The surface that this nanobody covered was mostly helical, with a little loop and strand, and it mixed hydrophobic side chains with polar and acidic ones. It belonged to a DUF3253 domain-containing protein from Bacteroidota.

Target sequence: MQHDEKIANTILSTAIHRGSQKSTCPSEIARMLFPDDWREHMKDVLAVAIDLHHEGSVVITQKGTPVDVENIKGPVRIKIA

Starting nanobody: QVQLVESGGGVVQAGGSLRLSCAASGSNVVFLQMAWYRQAPGNVRRLVAAIIIALDLINYEDSVRGRFTISRDNAENTVSLQMNSLKPEDTAIYYCNVHVLLLSRGKLLESWGQGTQVTVSS

The two are predicted to dock like this:
Amino acid sequence: MQHDEKIANTILSTAIHRGSQKSTCPSEIARMLFPDDWREHMKDVLAVAIDLHHEGSVVITQKGTPVDVENIKGPVRIKIA
Amino acid sequence: QVQLVESGGGVVQAGGSLRLSCAASGSNVVFLQMAWYRQAPGNVRRLVAAIIIALDLINYEDSVRGRFTISRDNAENTVSLQMNSLKPEDTAIYYCNVHVLLLSRGKLLESWGQGTQVTVSS
Repeated sequence: MQHDEKIANTILSTAIHRGSQKSTCPSEIARMLFPDDWREHMKDVLAVAIDLHHEGSVVITQKGTPVDVENIKGPVRIKIA
Repeated sequence: QVQLVESGGGVVQAGGSLRLSCAASGSNVVFLQMAWYRQAPGNVRRLVAAIIIALDLINYEDSVRGRFTISRDNAENTVSLQMNSLKPEDTAIYYCNVHVLLLSRGKLLESWGQGTQVTVSS
């Protein structure tokens, strides 16, 4: 739970900082929080991003288009909703 | 809800200094970003400086870099803007802005202060 809160705060702060015209991604967030083993945390970051999407705080996209969060394949971007 | 109380504005001669303060209050919230914006007459509101709390980063508009310093009191939810070497073009209404996460709902909220006038005379 503490990792989930820190992940959420970092996703939201990064997305706010980037503004509505730019985005971030799960690997960038993971590298910020877990620089030594970021690949091992990618699933956690994505799961938190999906929770934030369901709450209306972020939009998850691929190639600029919102994705079906139940069937994500490949790299995604995260932006402020 | 988050309440913002701004103070410290006023009239100052060019080359002078002012310190703006914004006390933020609210229960069950996490502050994600604290910022100052300004709006000169006939212009849009623009970012002056921001603290991105979770990233431990500070961002400044280019025209104020080196002259203005944004800071946050760790013990209190107060953000300040120290404005040195003031110029007439810094004349504007300055607004405190915060982004918070409401813990009870996991919801992002943006809140604005009422604004404080800064006037720099030559």

Every statement about binding here rests on a computed assessment of a modelled interface, so neither structures nor outcomes were measured. Residues are numbered sequentially along each chain, not by an antibody scheme. Each candidate was made from the best design so far, the baseline, and compared with it. The first baseline was the starting nanobody, which could not be placed reliably on the target.

## Candidate 1

V30L/N59T/G106R left predicted binding essentially unchanged. The mutations fell in CDR1, CDR2 and CDR3, respectively. The model remained unsure where the nanobody sat, so there were no dependable contacts to compare, and the starting design stayed as the baseline.

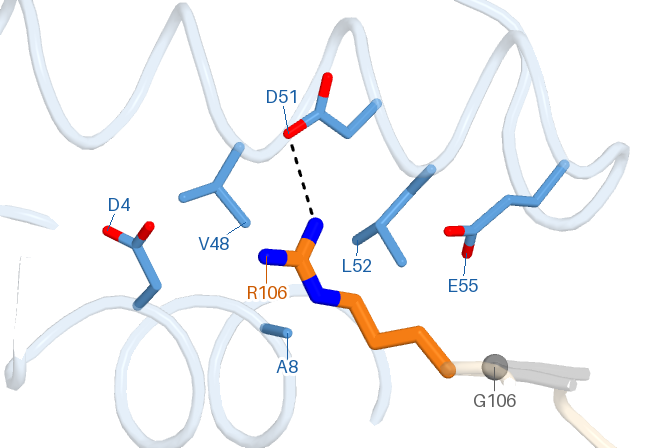
G106R near target Asp4, Asp51, Leu52 and Glu55, with the old side chain gray, the new one orange and target residues blue. In every panel, a dashed line is a polar contact in that particular model; only those that persist from model to model count as bonds in the text.

## Candidate 2

A54L/H99Q/L103S was a better predicted binder and became the baseline. A defined binding position emerged: Leu54 in CDR2 lay against the target's Asn9, Thr10 and Ser13, while in CDR3, Gln99 met target Ile16 and Ser103 grazed target Glu5. Leucine reaches farther than alanine and may have covered more of the helix, but the gain belonged to the mutations as a group.

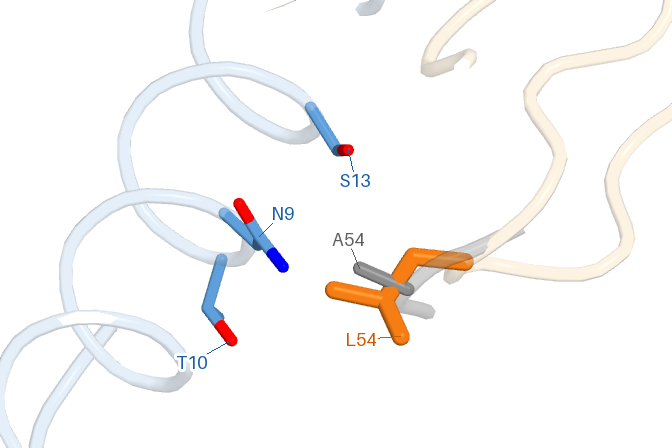
A54L beside target Asn9, Thr10 and Ser13.

## Candidate 3

With L57T/R105Q/L108E, predicted binding was greatly reduced, and the placement became uncertain again. In the baseline, binder Leu57 had rested on target His17, Arg105 had formed a salt bridge with target Glu55, and Leu108 had contacted target Ile80 while making a backbone hydrogen bond with target Ser57. Glutamine cannot preserve a salt bridge, and glutamate is a poor partner for isoleucine. Either could explain the decline, and the set was discarded.

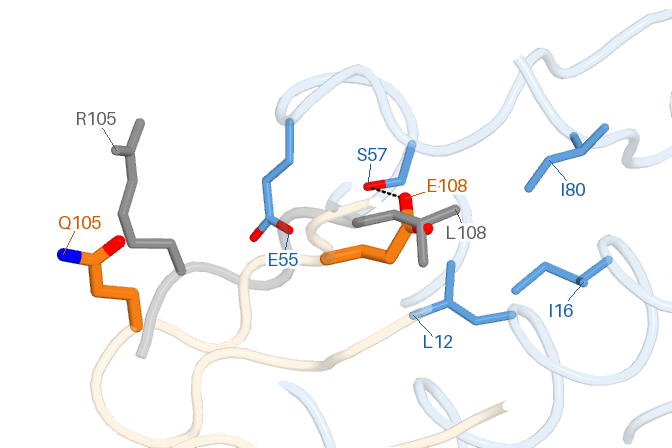
L108E and R105Q with target Leu12, Ile16, Glu55, Ser57 and Ile80.

## Candidate 4

I53P alone was predicted to bind much more tightly and was carried forward. Neither isoleucine nor proline at this CDR2 position touched the target consistently, so contacts did not explain the gain. Proline restricts the backbone, and it may have held the neighbouring binder residues Ile52, Leu54 and Leu55 in a shape suited to the helix.

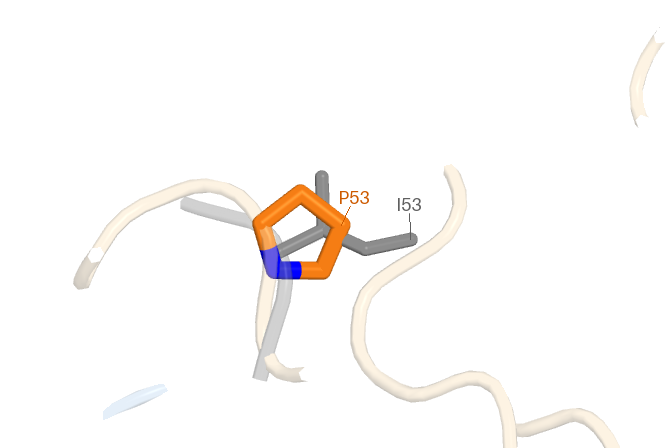
I53P, with no target residue close enough to be drawn.

## Candidate 5

V30T/L32S/Q99M was a far poorer predicted binder and was dropped. Leu32 in CDR1 had covered target Asn9, Leu12 and Ile16, whereas serine offered only a hydrogen bond to Asn9. Thr30 leaned on Asn9, which valine had only brushed, and Met99 kept the Ile16 contact. Elsewhere, binder Leu108 lost target Ile80. Uncovering the hydrophobic Leu12 and Ile16 was a plausible cost, though L32S was not tested alone.

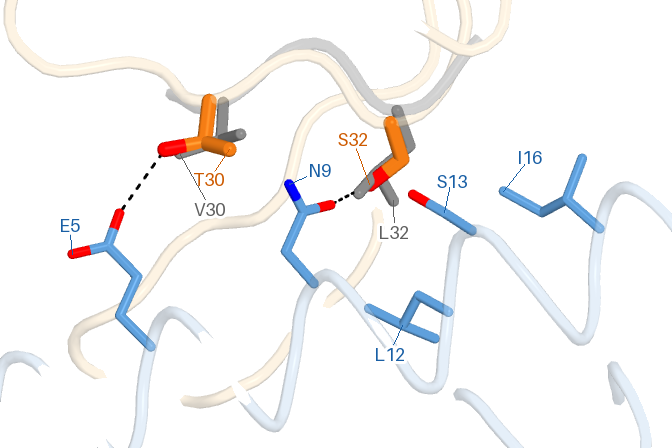
L32S and V30T against target Glu5, Asn9, Leu12, Ser13 and Ile16.

## Candidate 6

L54F/L55P/R105H was predicted to bind much worse, leaving the baseline in place. No dependable arrangement of the complex remained. The binder's Leu54 and Leu55 had together lined the target helix from Asn9 to His17, and Arg105 had paired with target Glu55. Phenylalanine added bulk, proline constrained the backbone, and histidine is short and usually neutral, so each was a possible cause.

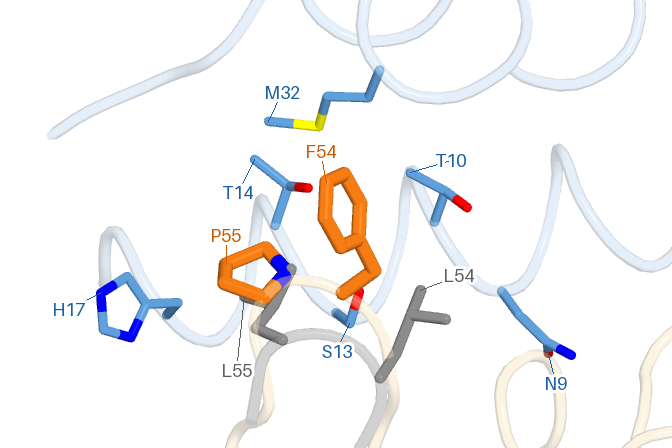
L54F and L55P near target Asn9, Thr10, Ser13 and His17.

## Candidate 7

Predicted binding improved with V30T/L57T/G106L, which became the baseline. Thr30 hydrogen-bonded to target Glu5, using a hydroxyl that valine lacked. Gly106 had only skimmed target Leu52, Glu55 and Ser57, while Leu106 settled against target Asp4 and Glu5. At binder position 57, threonine kept just a light touch on target His17.

The new contacts probably outweighed that loss. V30T and L57T had both appeared in rejected candidates, a reminder that a group's outcome says little about each member.

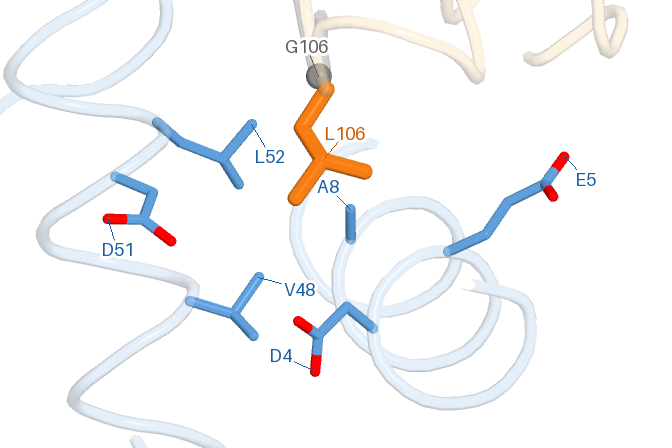
G106L among target Asp4, Glu5, Ala8 and Leu52.

## Candidate 8

L54P greatly reduced predicted binding and was not kept. Leucine had spanned target Asn9, Thr10 and Ser13, but with proline the model could not settle on a position. Proline had helped next door, at a site with no steady contact. Here it removed a contacting side chain and may also have distorted the loop.

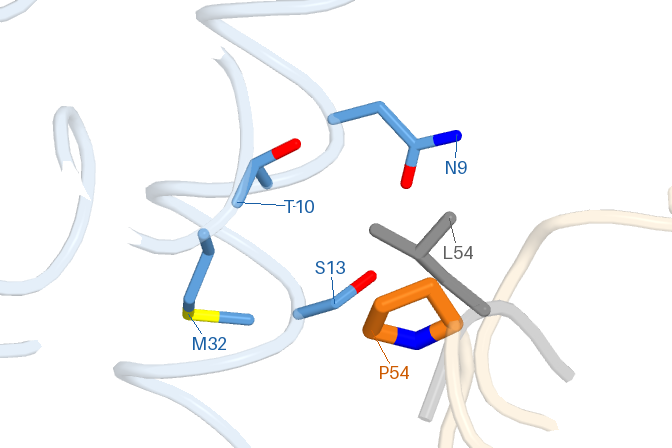
L54P laid onto the earlier design's pose, with target Asn9, Thr10, Ser13 and Met32.

## Candidate 9

Q99L was predicted to bind about as well as the baseline, which was retained. Leucine met target Ile16 just as glutamine had, and binder Thr57 sat more firmly against target His17. The contact at position 99 apparently needed neither glutamine's amide nor a more hydrophobic side chain.

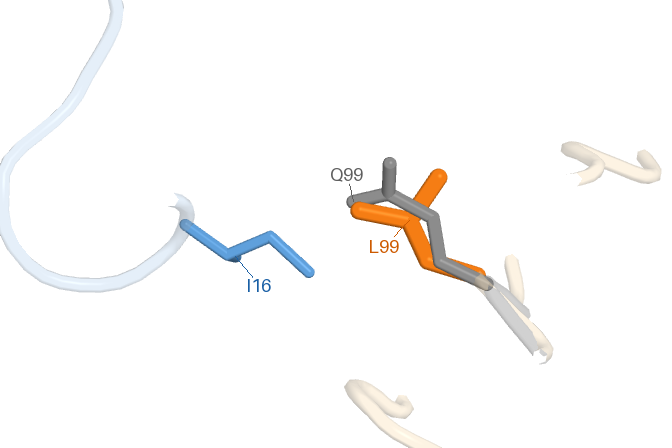
Q99L next to target Ile16.

## Candidate 10

T30H/L55R/L101I was predicted to bind far more weakly and was set aside. Its placement was unreliable, so only the old contacts could be read. Binder Thr30 had hydrogen-bonded to target Glu5, Leu55 had lain on target Ser13 and His17, and Leu101 had covered target Ala8 and Asn9. A bulky ring, a new charge or a branch nearer the backbone could each have disturbed this fit.

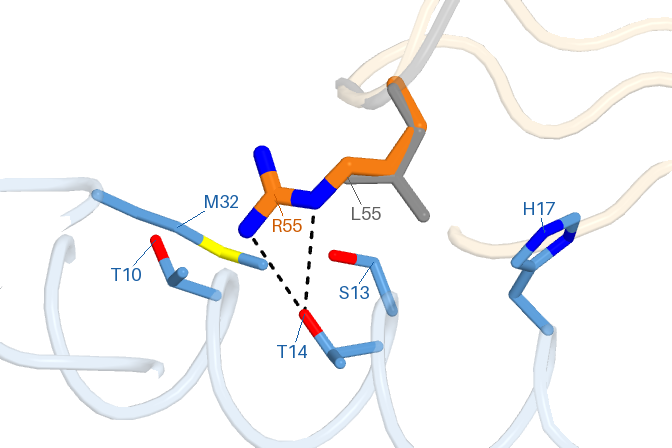
L55R near target Ser13, Thr14, His17 and Met32.

## Candidate 11

L32Y made a much poorer predicted binder, and the baseline stood. Leucine had fitted against target Asn9, Leu12 and Ile16, while the tyrosine variant could not be positioned with confidence. Because this mutation came alone, it pointed directly to position 32, where a large, rigid ring with a polar tip probably did not fit.

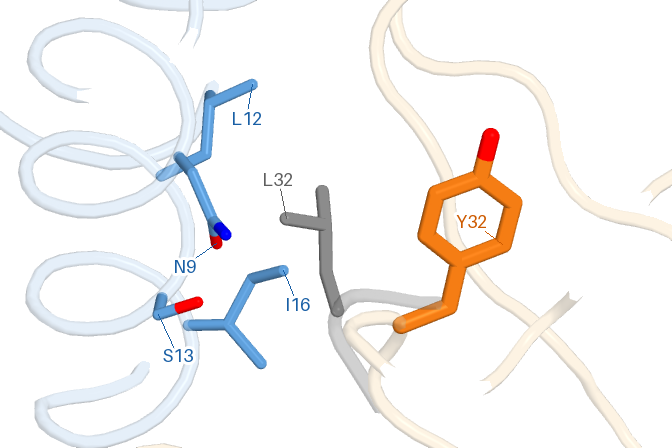
L32Y laid onto the earlier design's pose, with target Asn9, Leu12, Ser13 and Ile16.

## Candidate 12

I52H/N59K/L101T was predicted to bind worse and was rejected. Binder Ile52 had reached target Ser13, Ile16 and His17, but histidine kept only His17. Lys59 lay against His17 and hydrogen-bonded to its backbone, where asparagine had hardly made contact. Thr101 traded leucine's coverage of target Ala8 and Asn9 for a hydrogen bond to Asn9.

Elsewhere, binder Leu106 shifted from target Asp4 to Ala8, Leu108 gained target Ile16, and Leu54 lost target Thr10. The new hydrogen bonds seemingly did not repay the lost nonpolar contact.

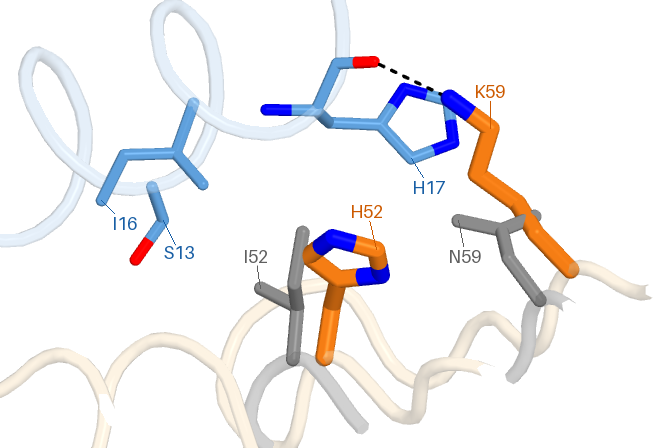
I52H and N59K with target Ser13, Ile16 and His17.

## Candidate 13

L101F reduced predicted binding, so leucine stayed. The phenylalanine in CDR3 kept target Ala8, gave up Asn9 and reached target Leu12 and Leu52. Binder Thr30 and Thr57 gained contact with target Asn9 and His17, respectively. However, binder Leu106 lost target Asp4, and Leu108 lost both target Leu12 and the backbone hydrogen bond with Ser57. The ring appeared to win hydrophobic contact by displacing the rest of its own loop.

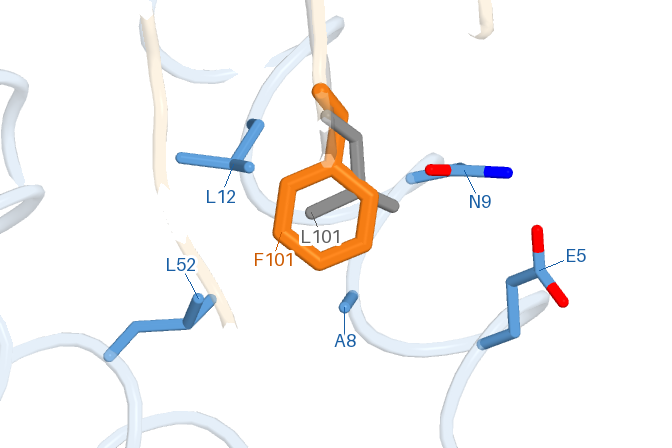
L101F among target Ala8, Asn9, Leu12 and Leu52.

## Candidate 14

With L32V, predicted binding was about the same, and the baseline kept its leucine. Valine exchanged contact with target Asn9 for Ser13 while still covering Leu12 and Ile16. Set beside the serine and tyrosine variants, this suggested that position 32 needed a compact nonpolar group over those hydrophobic residues.

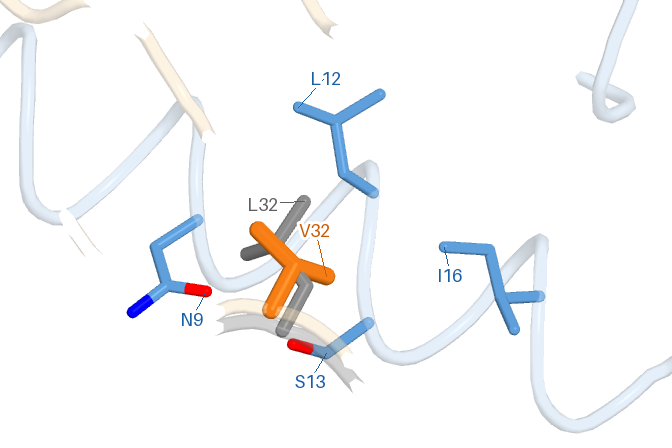
L32V against target Asn9, Leu12, Ser13 and Ile16.

## Candidate 15

L32M/N59S/S103N was predicted to bind much more weakly and was abandoned. The complex had no trustworthy geometry. Methionine is nonpolar, but longer and more flexible than the leucine that had covered target Leu12 and Ile16. Asparagine may have been too large to reproduce binder Ser103's close contact and hydrogen bond with target Glu5. Binder Asn59 had only grazed target His17, but the effects could not be separated.

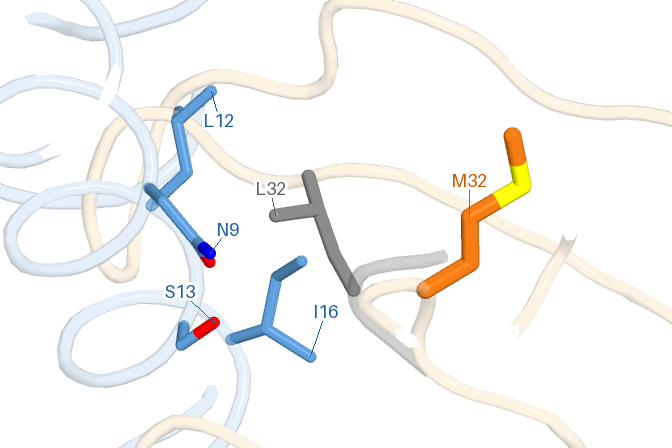
L32M laid onto the earlier design's pose, with target Asn9, Leu12, Ser13 and Ile16.

## Candidate 16

Predicted binding fell sharply with T30I/L54G/L108R, and the mutations were discarded. Where the nanobody sat was again unclear. Isoleucine could not supply Thr30's hydrogen bond to target Glu5, and glycine left no side chain to cover target Asn9, Thr10 and Ser13. Arginine put a charge where binder Leu108 had met target Leu12 and Ile80, beside its backbone hydrogen bond with Ser57. Any of these may have contributed.

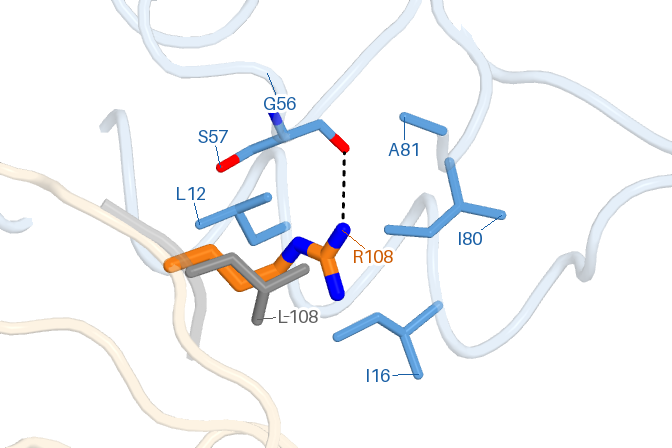
L108R near target Leu12, Ile16, Ser57 and Ile80.

## Candidate 17

L54M/S103I/K107N was a much poorer predicted binder and did not replace the baseline. No reliable placement was found. Methionine changed the shape that had lain on target Asn9, Thr10 and Ser13, and isoleucine removed the hydroxyl available to target Glu5. Asparagine lacked the reach and positive charge of binder Lys107, which had rested against target Glu55. The individual costs remained unknown.

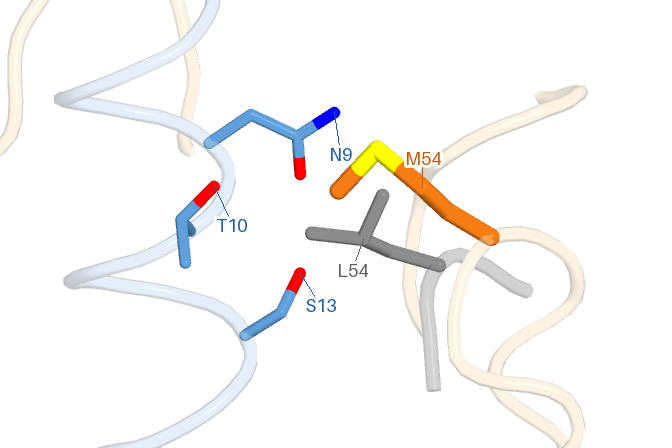
L54M laid onto the earlier design's pose, with target Asn9, Thr10 and Ser13.

## What the target favored

The best design was candidate 7, which carried V30T/I53P/A54L/L57T/H99Q/L103S/G106L relative to the start. It was a far better predicted binder than the starting nanobody, and its interface was modelled with confidence.

Final nanobody: QVQLVESGGGVVQAGGSLRLSCAASGSNVTFLQMAWYRQAPGNVRRLVAAIIPLLDTINYEDSVRGRFTISRDNAENTVSLQMNSLKPEDTAIYYCNVQVLLSSRLKLLESWGQGTQVTVSS

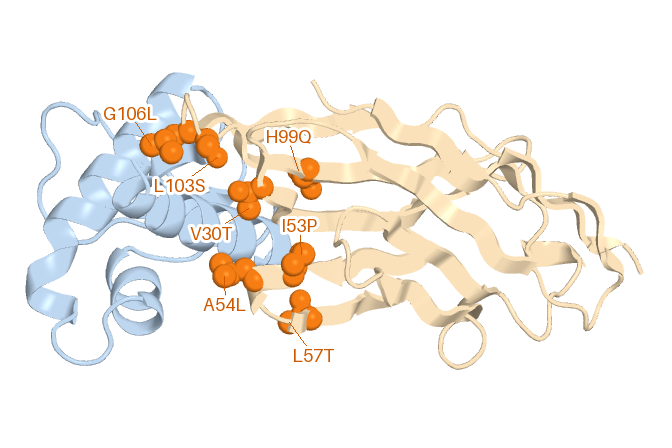
The final complex, with the target pale blue, the binder pale orange and side chains that differ from the start as orange spheres.

The predictions favored moderately sized aliphatic side chains along the target helix from Ala8 to His17. On the binder, that meant leucine or valine at 32, Ile52, and leucines at 54, 55 and 101, with Leu108 extending to target Ile80 and making a backbone hydrogen bond with Ser57. Binder Gln33 and Gln99 also met target Ile16, and position 99 accepted leucine equally well. Pro53 helped without steady contact, perhaps by shaping CDR2.

At the acidic edges, the favored design offered small hydroxyl groups, Thr30 and Ser103, to target Glu5, and laid Leu106 against Asp4 and Glu5. It faced target Glu55 with the positive Arg105 and Lys107. These preferences were less certain, since those positions changed only in groups.

The clearest things to avoid were tyrosine at binder position 32, phenylalanine at 101 and proline at 54, each of which reduced predicted binding alone. The grouped mutations also argued against putting polar or charged residues in place of the contacting aliphatic ones, even when a new hydrogen bond formed.